# Editing a nanobody against the autoproteolytic subunit of DNA polymerase V

The target is the autoproteolytic subunit of bacterial translesion error-prone DNA polymerase V.

Target sequence: MDKILDLNDLVIKHPQATFFVRVSGNSMINAGIKDGDILVIDKSLEPVEGKIVIANVDGEFVLKRIRKKGGKLYLYPENSDFNPIEIKEGMECEIWGVVTYVIHTIL

Starting nanobody, numbered sequentially along the chain: QVQLQESGGGLVQPGGSLRLSCAASGDISIMARLGWYRQSPGKQRELVATILSGGFELHVYSVKGRFTISRENAKNAWYLQMNSLKPEDTGVYYCHAQDRGGVDSWGQGTQVTVSS

In silico complex, binder last:
Amino acid sequence: MDKILDLNDLVIKHPQATFFVRVSGNSMINAGIKDGDILVIDKSLEPVEGKIVIANVDGEFVLKRIRKKGGKLYLYPENSDFNPIEIKEGMECEIWGVVTYVIHTIL
Amino acid sequence: QVQLQESGGGLVQPGGSLRLSCAASGDISIMARLGWYRQSPGKQRELVATILSGGFELHVYSVKGRFTISRENAKNAWYLQMNSLKPEDTGVYYCHAQDRGGVDSWGQGTQVTVSS
Repeated sequence: MDKILDLNDLVIKHPQATFFVRVSGNSMINAGIKDGDILVIDKSLEPVEGKIVIANVDGEFVLKRIRKKGGKLYLYPENSDFNPIEIKEGMECEIWGVVTYVIHTIL
Repeated sequence: QVQLQESGGGLVQPGGSLRLSCAASGDISIMARLGWYRQSPGKQRELVATILSGGFELHVYSVKGRFTISRENAKNAWYLQMNSLKPEDTGVYYCHAQDRGGVDSWGQGTQVTVSS
């Protein structure tokens, strides 16, 4: 009996906590994310060091990598031309979900 | 806060489609979130779809429902397109908005019933 690869089985581990995200706009190209990309987000995953997350920082949604450095927590861009955001006490920061896959259209 | 009103709910057979609309009393172009939630009998309210903003737009939808969200800023409205409906999609659907200060606004809810 052959085993068929099903992309949904690969990317959807927790269906009640998994979302597909269509990206609109080119402002995310410095994070390696292009207009029309699909992200897979899992809200049940713990947002630990090294994970890419969607976060709301002071009312603005961002896509950044979590970094711990010198006992401090940062949200790093994937592009070195942009500055990290240090998460300090008093800032409004909500980790909305963990990015598990990016699906790029190659044409 | 803005006032939100849902429309487009109703009774539909399995496999059918509905388009829910949310009309807002204020400018939606400046909102951090525009979303749709549902509450099924005996369950907690859950996120169905949302648009998250921050120099870009992320159009987010649950893999369970396979529904899509869209917005029309000129009409101060956003929508949930619901296709291939199943009985488990039955519930009350609420529209939601959050401004950049974190202030939430909720609609009153519209009933969606999927039954033969």

All structures here are computed rather than measured, as is every judgment that an edit strengthens, weakens or preserves binding.

Trial 1. Does G54->D, in CDR2, reduce the binder's predicted affinity for the target? Result: Yes, it greatly reduces predicted affinity. Binder G54 only grazes target E60 and F61, and with aspartate the binder cannot be placed reliably. The site may lack room for a side chain, or the loop may need glycine's flexibility. The starting design remains the incumbent, the best so far.

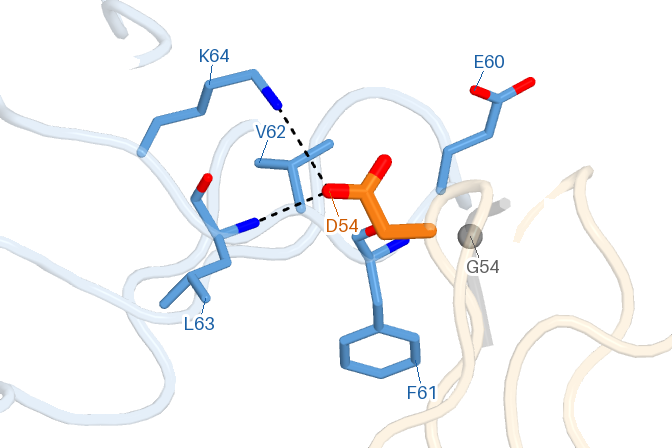
G54->D near target E60, F61 and K64, with the old side chain gray, the new one orange and target residues blue. These views use one predicted model apiece and draw its polar contacts as dashes; the text counts only contacts that most of the models share.

Trial 2. Suppose R33->I is swapped into CDR1. Would that be an upgrade for binding? Result: No, a large predicted downgrade. Binder R33 rests against target F61 and forms a salt bridge with target E94, while the variant has no dependable binding mode. Isoleucine lacks arginine's reach and charge, which probably explains the loss. The incumbent stays.

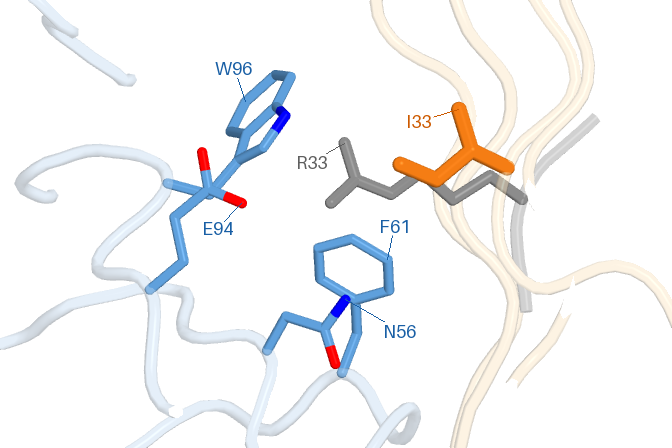
R33->I with target N56, F61, E94 and W96.

Trial 3. What is the expected effect on binding of F56->A/R100->S, in CDR2 and CDR3? Result: Essentially no effect is expected. Binder F56 lies against target M28, F61 and V62, whereas alanine merely brushes F61. Serine keeps R100's contact with target G59. Meanwhile, target F61 gains packing from binder A32 and a backbone hydrogen bond with binder G55, perhaps offsetting the missing ring. Neither edit is kept.

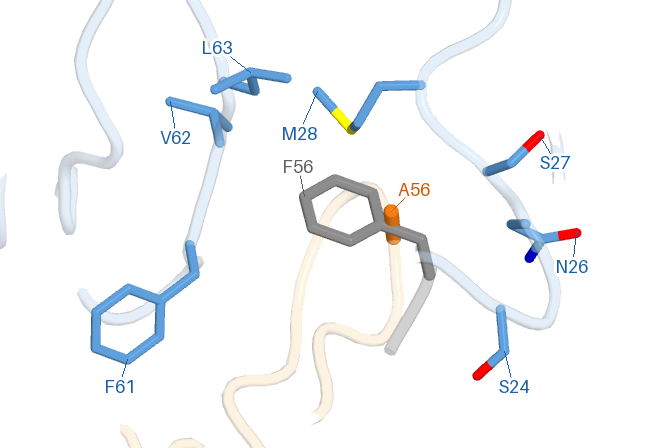
F56->A with target M28, F61, V62 and L63.

Trial 4. If G55->E goes into CDR2, is the complex more or less stable? Result: More stable, by prediction. Binder G55 hardly reaches target S27 and E60. Glutamate forms a salt bridge with target K64, packs against V62 and hydrogen-bonds to the L63 backbone, while its own backbone pairs with target F61. Binder A32 also meets that ring. An acid able to reach the lysine plausibly anchors the loop. This variant becomes the incumbent.

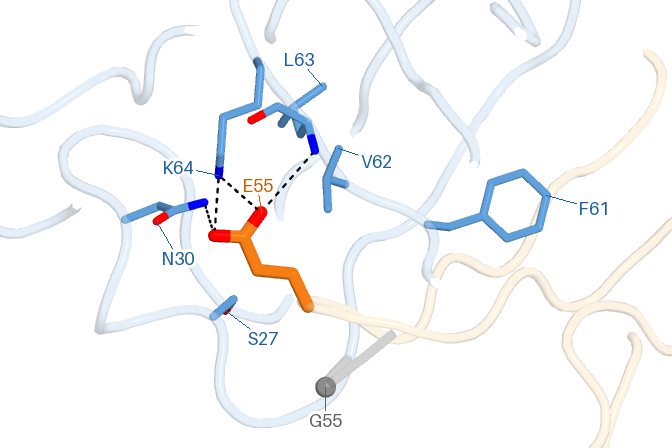
G55->E with target F61, V62, L63 and K64.

Trial 5. Would you expect R33->K/E55->I, in CDR1 and CDR2, to loosen the binder's hold? Result: Yes, the modelled hold loosens. Lysine still touches target F61 but loses the salt bridge to target E94. Isoleucine trades glutamate's contacts, including the bridge to target K64, for a backbone hydrogen bond to target E60, and binder A32 leaves target F61. Losing both charge pairs is the likely cost, though their shares cannot be separated. The incumbent stands.

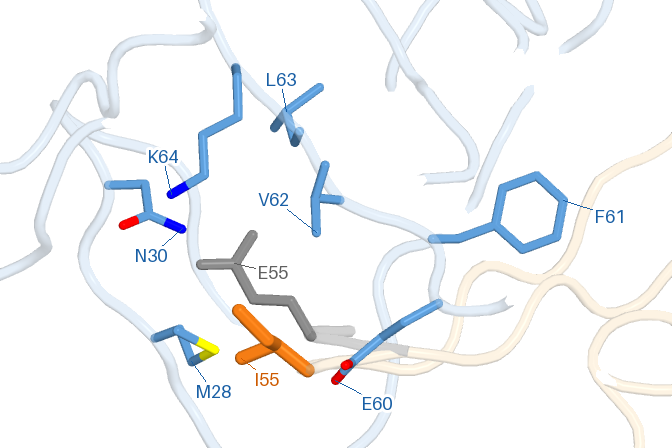
E55->I with target E60, F61, V62 and K64.

Trial 6. Does L52->G/R100->Q, in CDR2 and CDR3, reduce affinity? Result: Yes, computed affinity falls sharply. In the incumbent, L52 packs against target F61 and W96, while R100 touches target G59 and now pairs with target E60. The variant yields no trustworthy complex. Stripping leucine from an aromatic patch is a plausible cause, but neither edit is tested alone. Both are dropped.

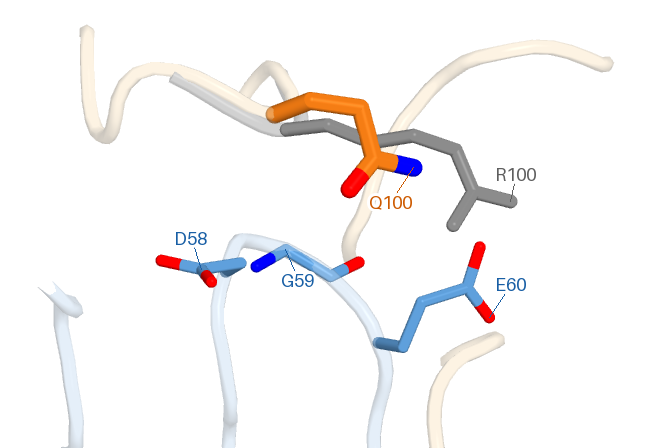
R100->Q, laid onto the incumbent's pose, with target D58, G59 and E60.

Trial 7. Suppose CDR3 takes R100->K. Is that an upgrade for binding? Result: No, the prediction is more of a wash. Lysine reproduces arginine's contact with target G59 and its salt bridge with target E60, as suits another long, positive side chain. Binder A32 slips off target F61 at no evident cost. The incumbent keeps R100.

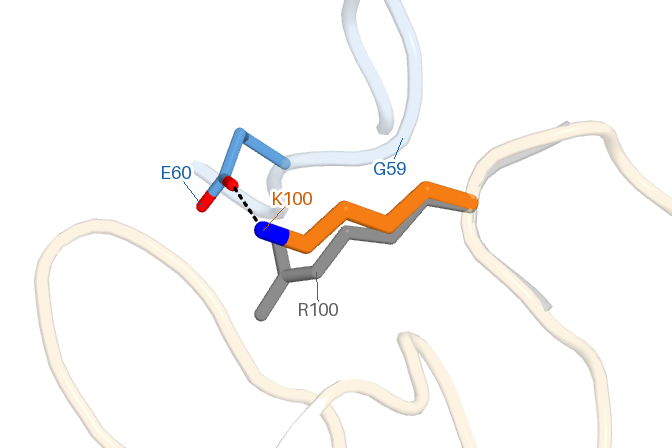
R100->K with target G59 and E60.

Trial 8. In short, what should L58->I, in CDR2, do to binding? Result: It is expected to diminish binding. Binder L58 sits among target V21, V23 and I54. Isoleucine loses V23, and binder E55 loses its hydrogen bond to the target L63 backbone. Both side chains are hydrophobic and equal in size, so branching nearer the backbone probably fits this patch less well. The incumbent keeps L58.

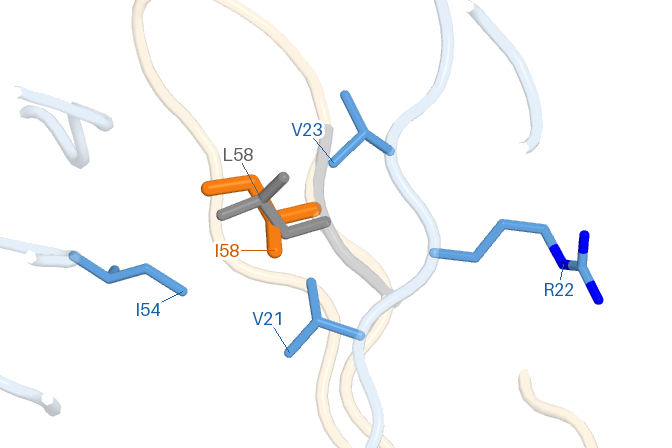
L58->I with target V21, R22, V23 and I54.

Trial 9. With S53->G in CDR2, is the complex more or less stable? Result: Less stable, as modelled. The backbone hydrogen bond from this position to target F61 survives, but binder A32 parts from target F61, and binder framework residue L47 from target W96. The local contact does not explain the decline; extra flexibility may unsettle the surrounding packing. The edit is discarded.

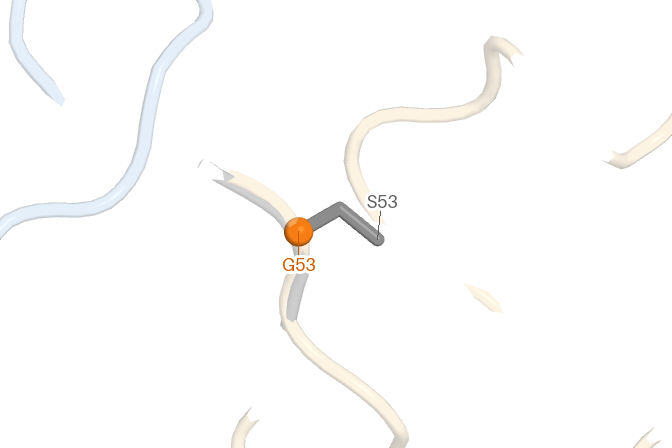
S53->G, with no target residue near enough to be drawn.

Trial 10. Would you expect R33->P, in CDR1, to loosen the hold on the target? Result: Yes, the predicted hold is far looser. Proline has no salt bridge to target E94 and scarcely reaches target F61. Binder A32, S62 and V63 also lose contact with target F61, F19 and P15, respectively. As with isoleucine, reach and charge are gone, and proline's rigid backbone may additionally shift the binder. The incumbent stays.

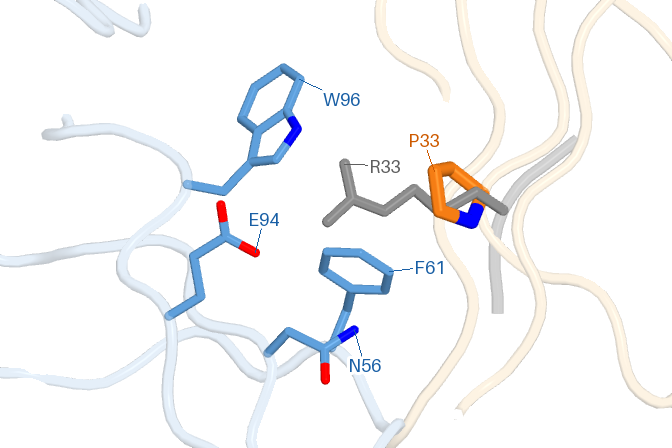
R33->P with target N56, F61, E94 and W96.

Trial 11. Does F56->L/R100->G, in CDR2 and CDR3, reduce affinity? Result: No, it raises predicted affinity. In the incumbent, F56 lies against target V23, S27 and L63; leucine settles on V62 and L63. Glycine gives up the salt bridge to target E60 and only skims target D58 and G59, while binder E55 loses its hydrogen bond to target L63. Leucine may fit the hydrophobic strand better, though neither edit can take sole credit. Both enter the new incumbent, alongside E55.

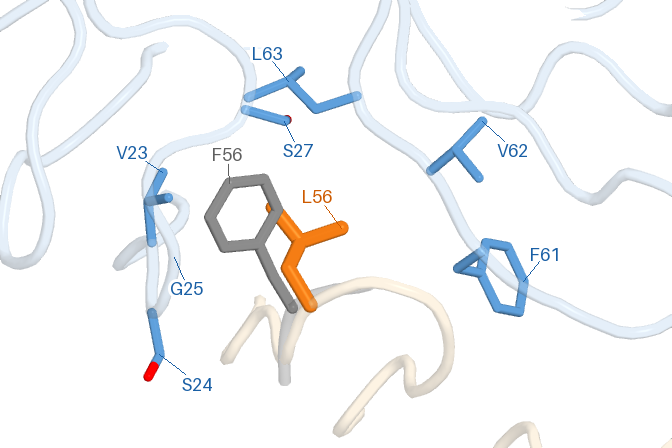
F56->L with target V23, S27, V62 and L63.

Trial 12. Suppose A32->K is swapped into CDR1. Would binding get an upgrade? Result: No, it computes as a wash. Alanine's packing against target F61 is replaced by a salt bridge from lysine to target E60. The exchange seems roughly even, perhaps because charged groups pay to shed water when they pair. The incumbent keeps A32.

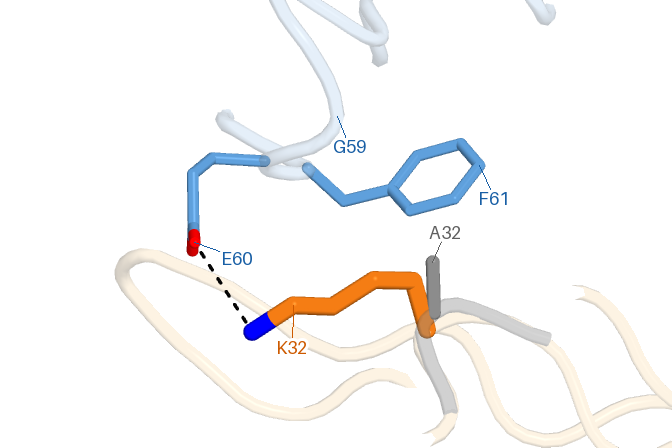
A32->K with target G59, E60 and F61.

Trial 13. What is the expected effect of G100->D, in CDR3? Result: Binding is expected to stay about the same. Glycine lightly touches target D58 and G59, and aspartate packs against G59. That an acid is tolerated near target D58 and E60 suggests this binder position contributes little through charge. The incumbent keeps G100.

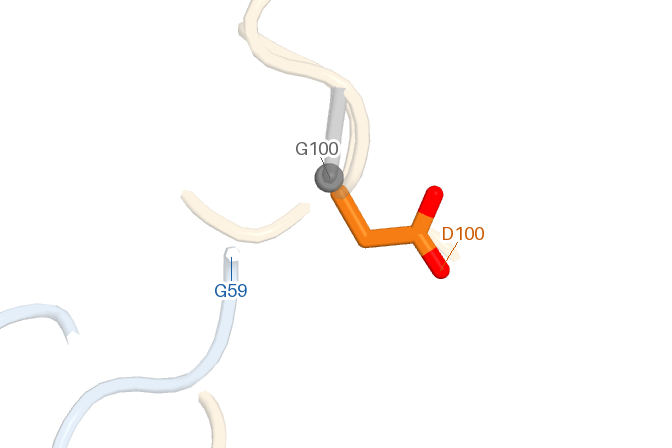
G100->D with target G59.

Trial 14. If E57->N/H59->K goes into CDR2, is the complex more or less stable? Result: Much less stable, by prediction. Binder E57 and H59 make backbone hydrogen bonds with target S24 and R22, respectively, and the variant cannot be positioned with confidence. Backbone contacts alone do not explain this. Lysine might be repelled by target R22, or asparagine might disfavor the extended shape needed for pairing. Neither edit is kept.

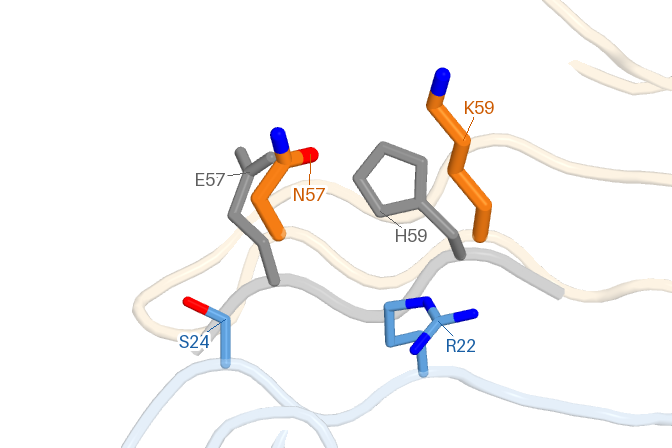
E57->N/H59->K with target R22 and S24.

Trial 15. Would you expect E55->Y, in CDR2, to loosen the binder's hold? Result: Yes, the computed hold loosens greatly. In the incumbent, E55 pairs with the target F61 backbone, packs against target V62 and F82, and forms the salt bridge with target K64. No reliable arrangement emerges with tyrosine, which is bulky and uncharged. Together with the glycine and isoleucine comparisons, this suggests that the acid matters. The incumbent stands.

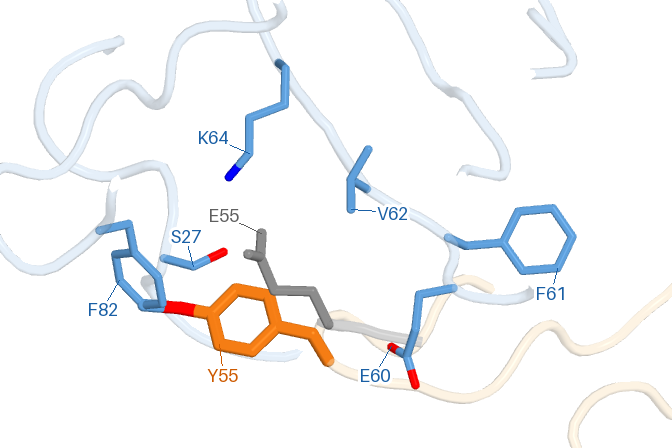
E55->Y with target F61, V62, K64 and F82.

Trial 16. Does L56->Y, in CDR2, reduce affinity? Result: Yes, it reduces modelled affinity. Tyrosine keeps leucine's contact with target L63 but loses target V62, and binder A32 comes away from target F61. This single edit supports the idea that leucine suits the site better than an aromatic ring does. The incumbent keeps L56.

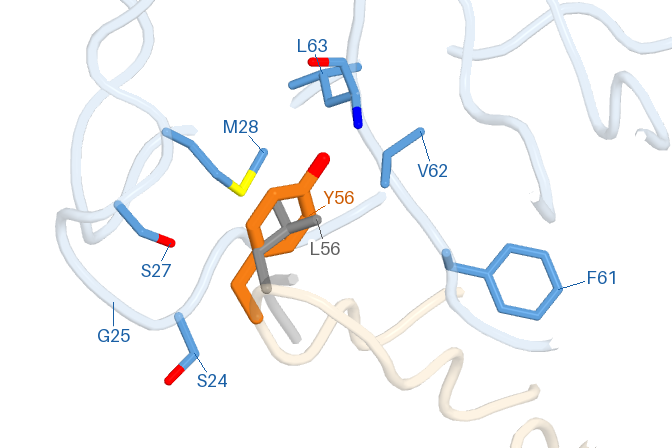
L56->Y with target S27, F61, V62 and L63.

Trial 17. Suppose CDR2 takes L52->K/L56->F. Is that an upgrade for binding? Result: No, a severe predicted downgrade. Binder L52 covers target F61 and W96, and binder L56 meets target V62 and L63; the variant has no credible placement. Since earlier incumbents accommodate F56, a charge on the aromatic patch is the likelier culprit, although it is not tested alone. Both edits are dropped.

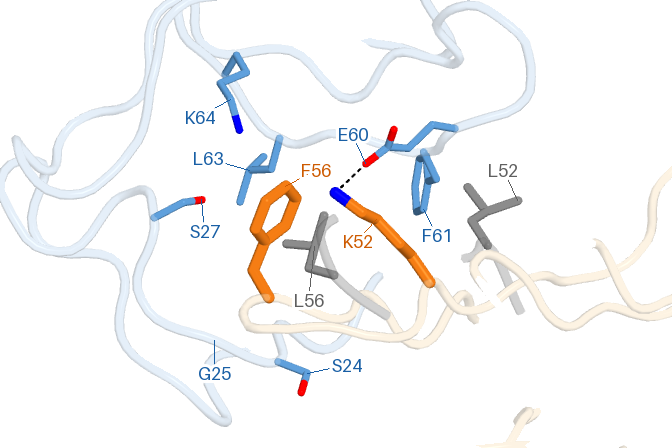
L52->K/L56->F with target S27, E60, F61 and L63.

Trial 18. Briefly, what should G54->L, in CDR2, do to binding? Result: It is expected to diminish binding greatly. Glycine's glancing contact with target E60 and F61 gives way to a complex too uncertain to interpret. Hydrophobic leucine and acidic aspartate both fare very poorly here, which points to space or backbone geometry more than to charge. The incumbent stays.

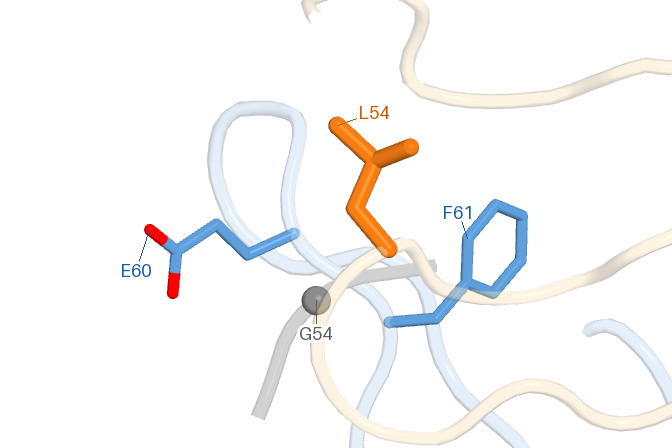
G54->L, laid onto the incumbent's pose, with target E60 and F61.

The best design overall is the incumbent from trial 11, carrying G55->E/F56->L/R100->G. It is predicted to bind better than the start, and its interface is modelled with confidence.

Final sequence: QVQLQESGGGLVQPGGSLRLSCAASGDISIMARLGWYRQSPGKQRELVATILSGELELHVYSVKGRFTISRENAKNAWYLQMNSLKPEDTGVYYCHAQDGGGVDSWGQGTQVTVSS

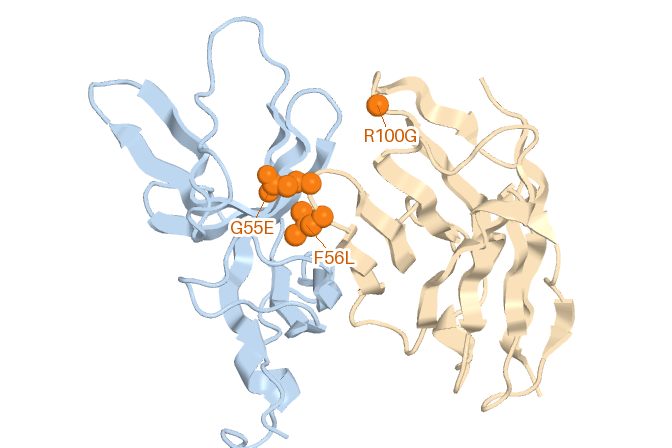
The whole final complex, target pale blue and binder pale orange, with the side chains that differ from the start as orange spheres.

The predictions favor a binder that pairs its backbone with the target's strands and covers their hydrophobic side chains. Binder S53 and E55 hydrogen-bond to target F61, while binder E57, H59 and Y61 pair with target S24, R22 and F20. Leucine is favored at binder position 52, against target F61 and W96; at 56, against target V62 and L63; and at 58, against target V21, V23 and I54. Binder framework residues L47, V60, S62 and V63 extend the packing around target F19, though no trial edits them.

The favored charges are binder R33, reaching target E94, and binder E55, reaching target K64. Binder positions 32 and 100 appear more tolerant. The predictions argue against giving up either salt bridge, replacing binder G54, or putting glycine at 53, tyrosine at 56 or isoleucine at 58. On the evidence of paired edits, they also disfavor glycine or lysine at binder position 52, and E57->N/H59->K together.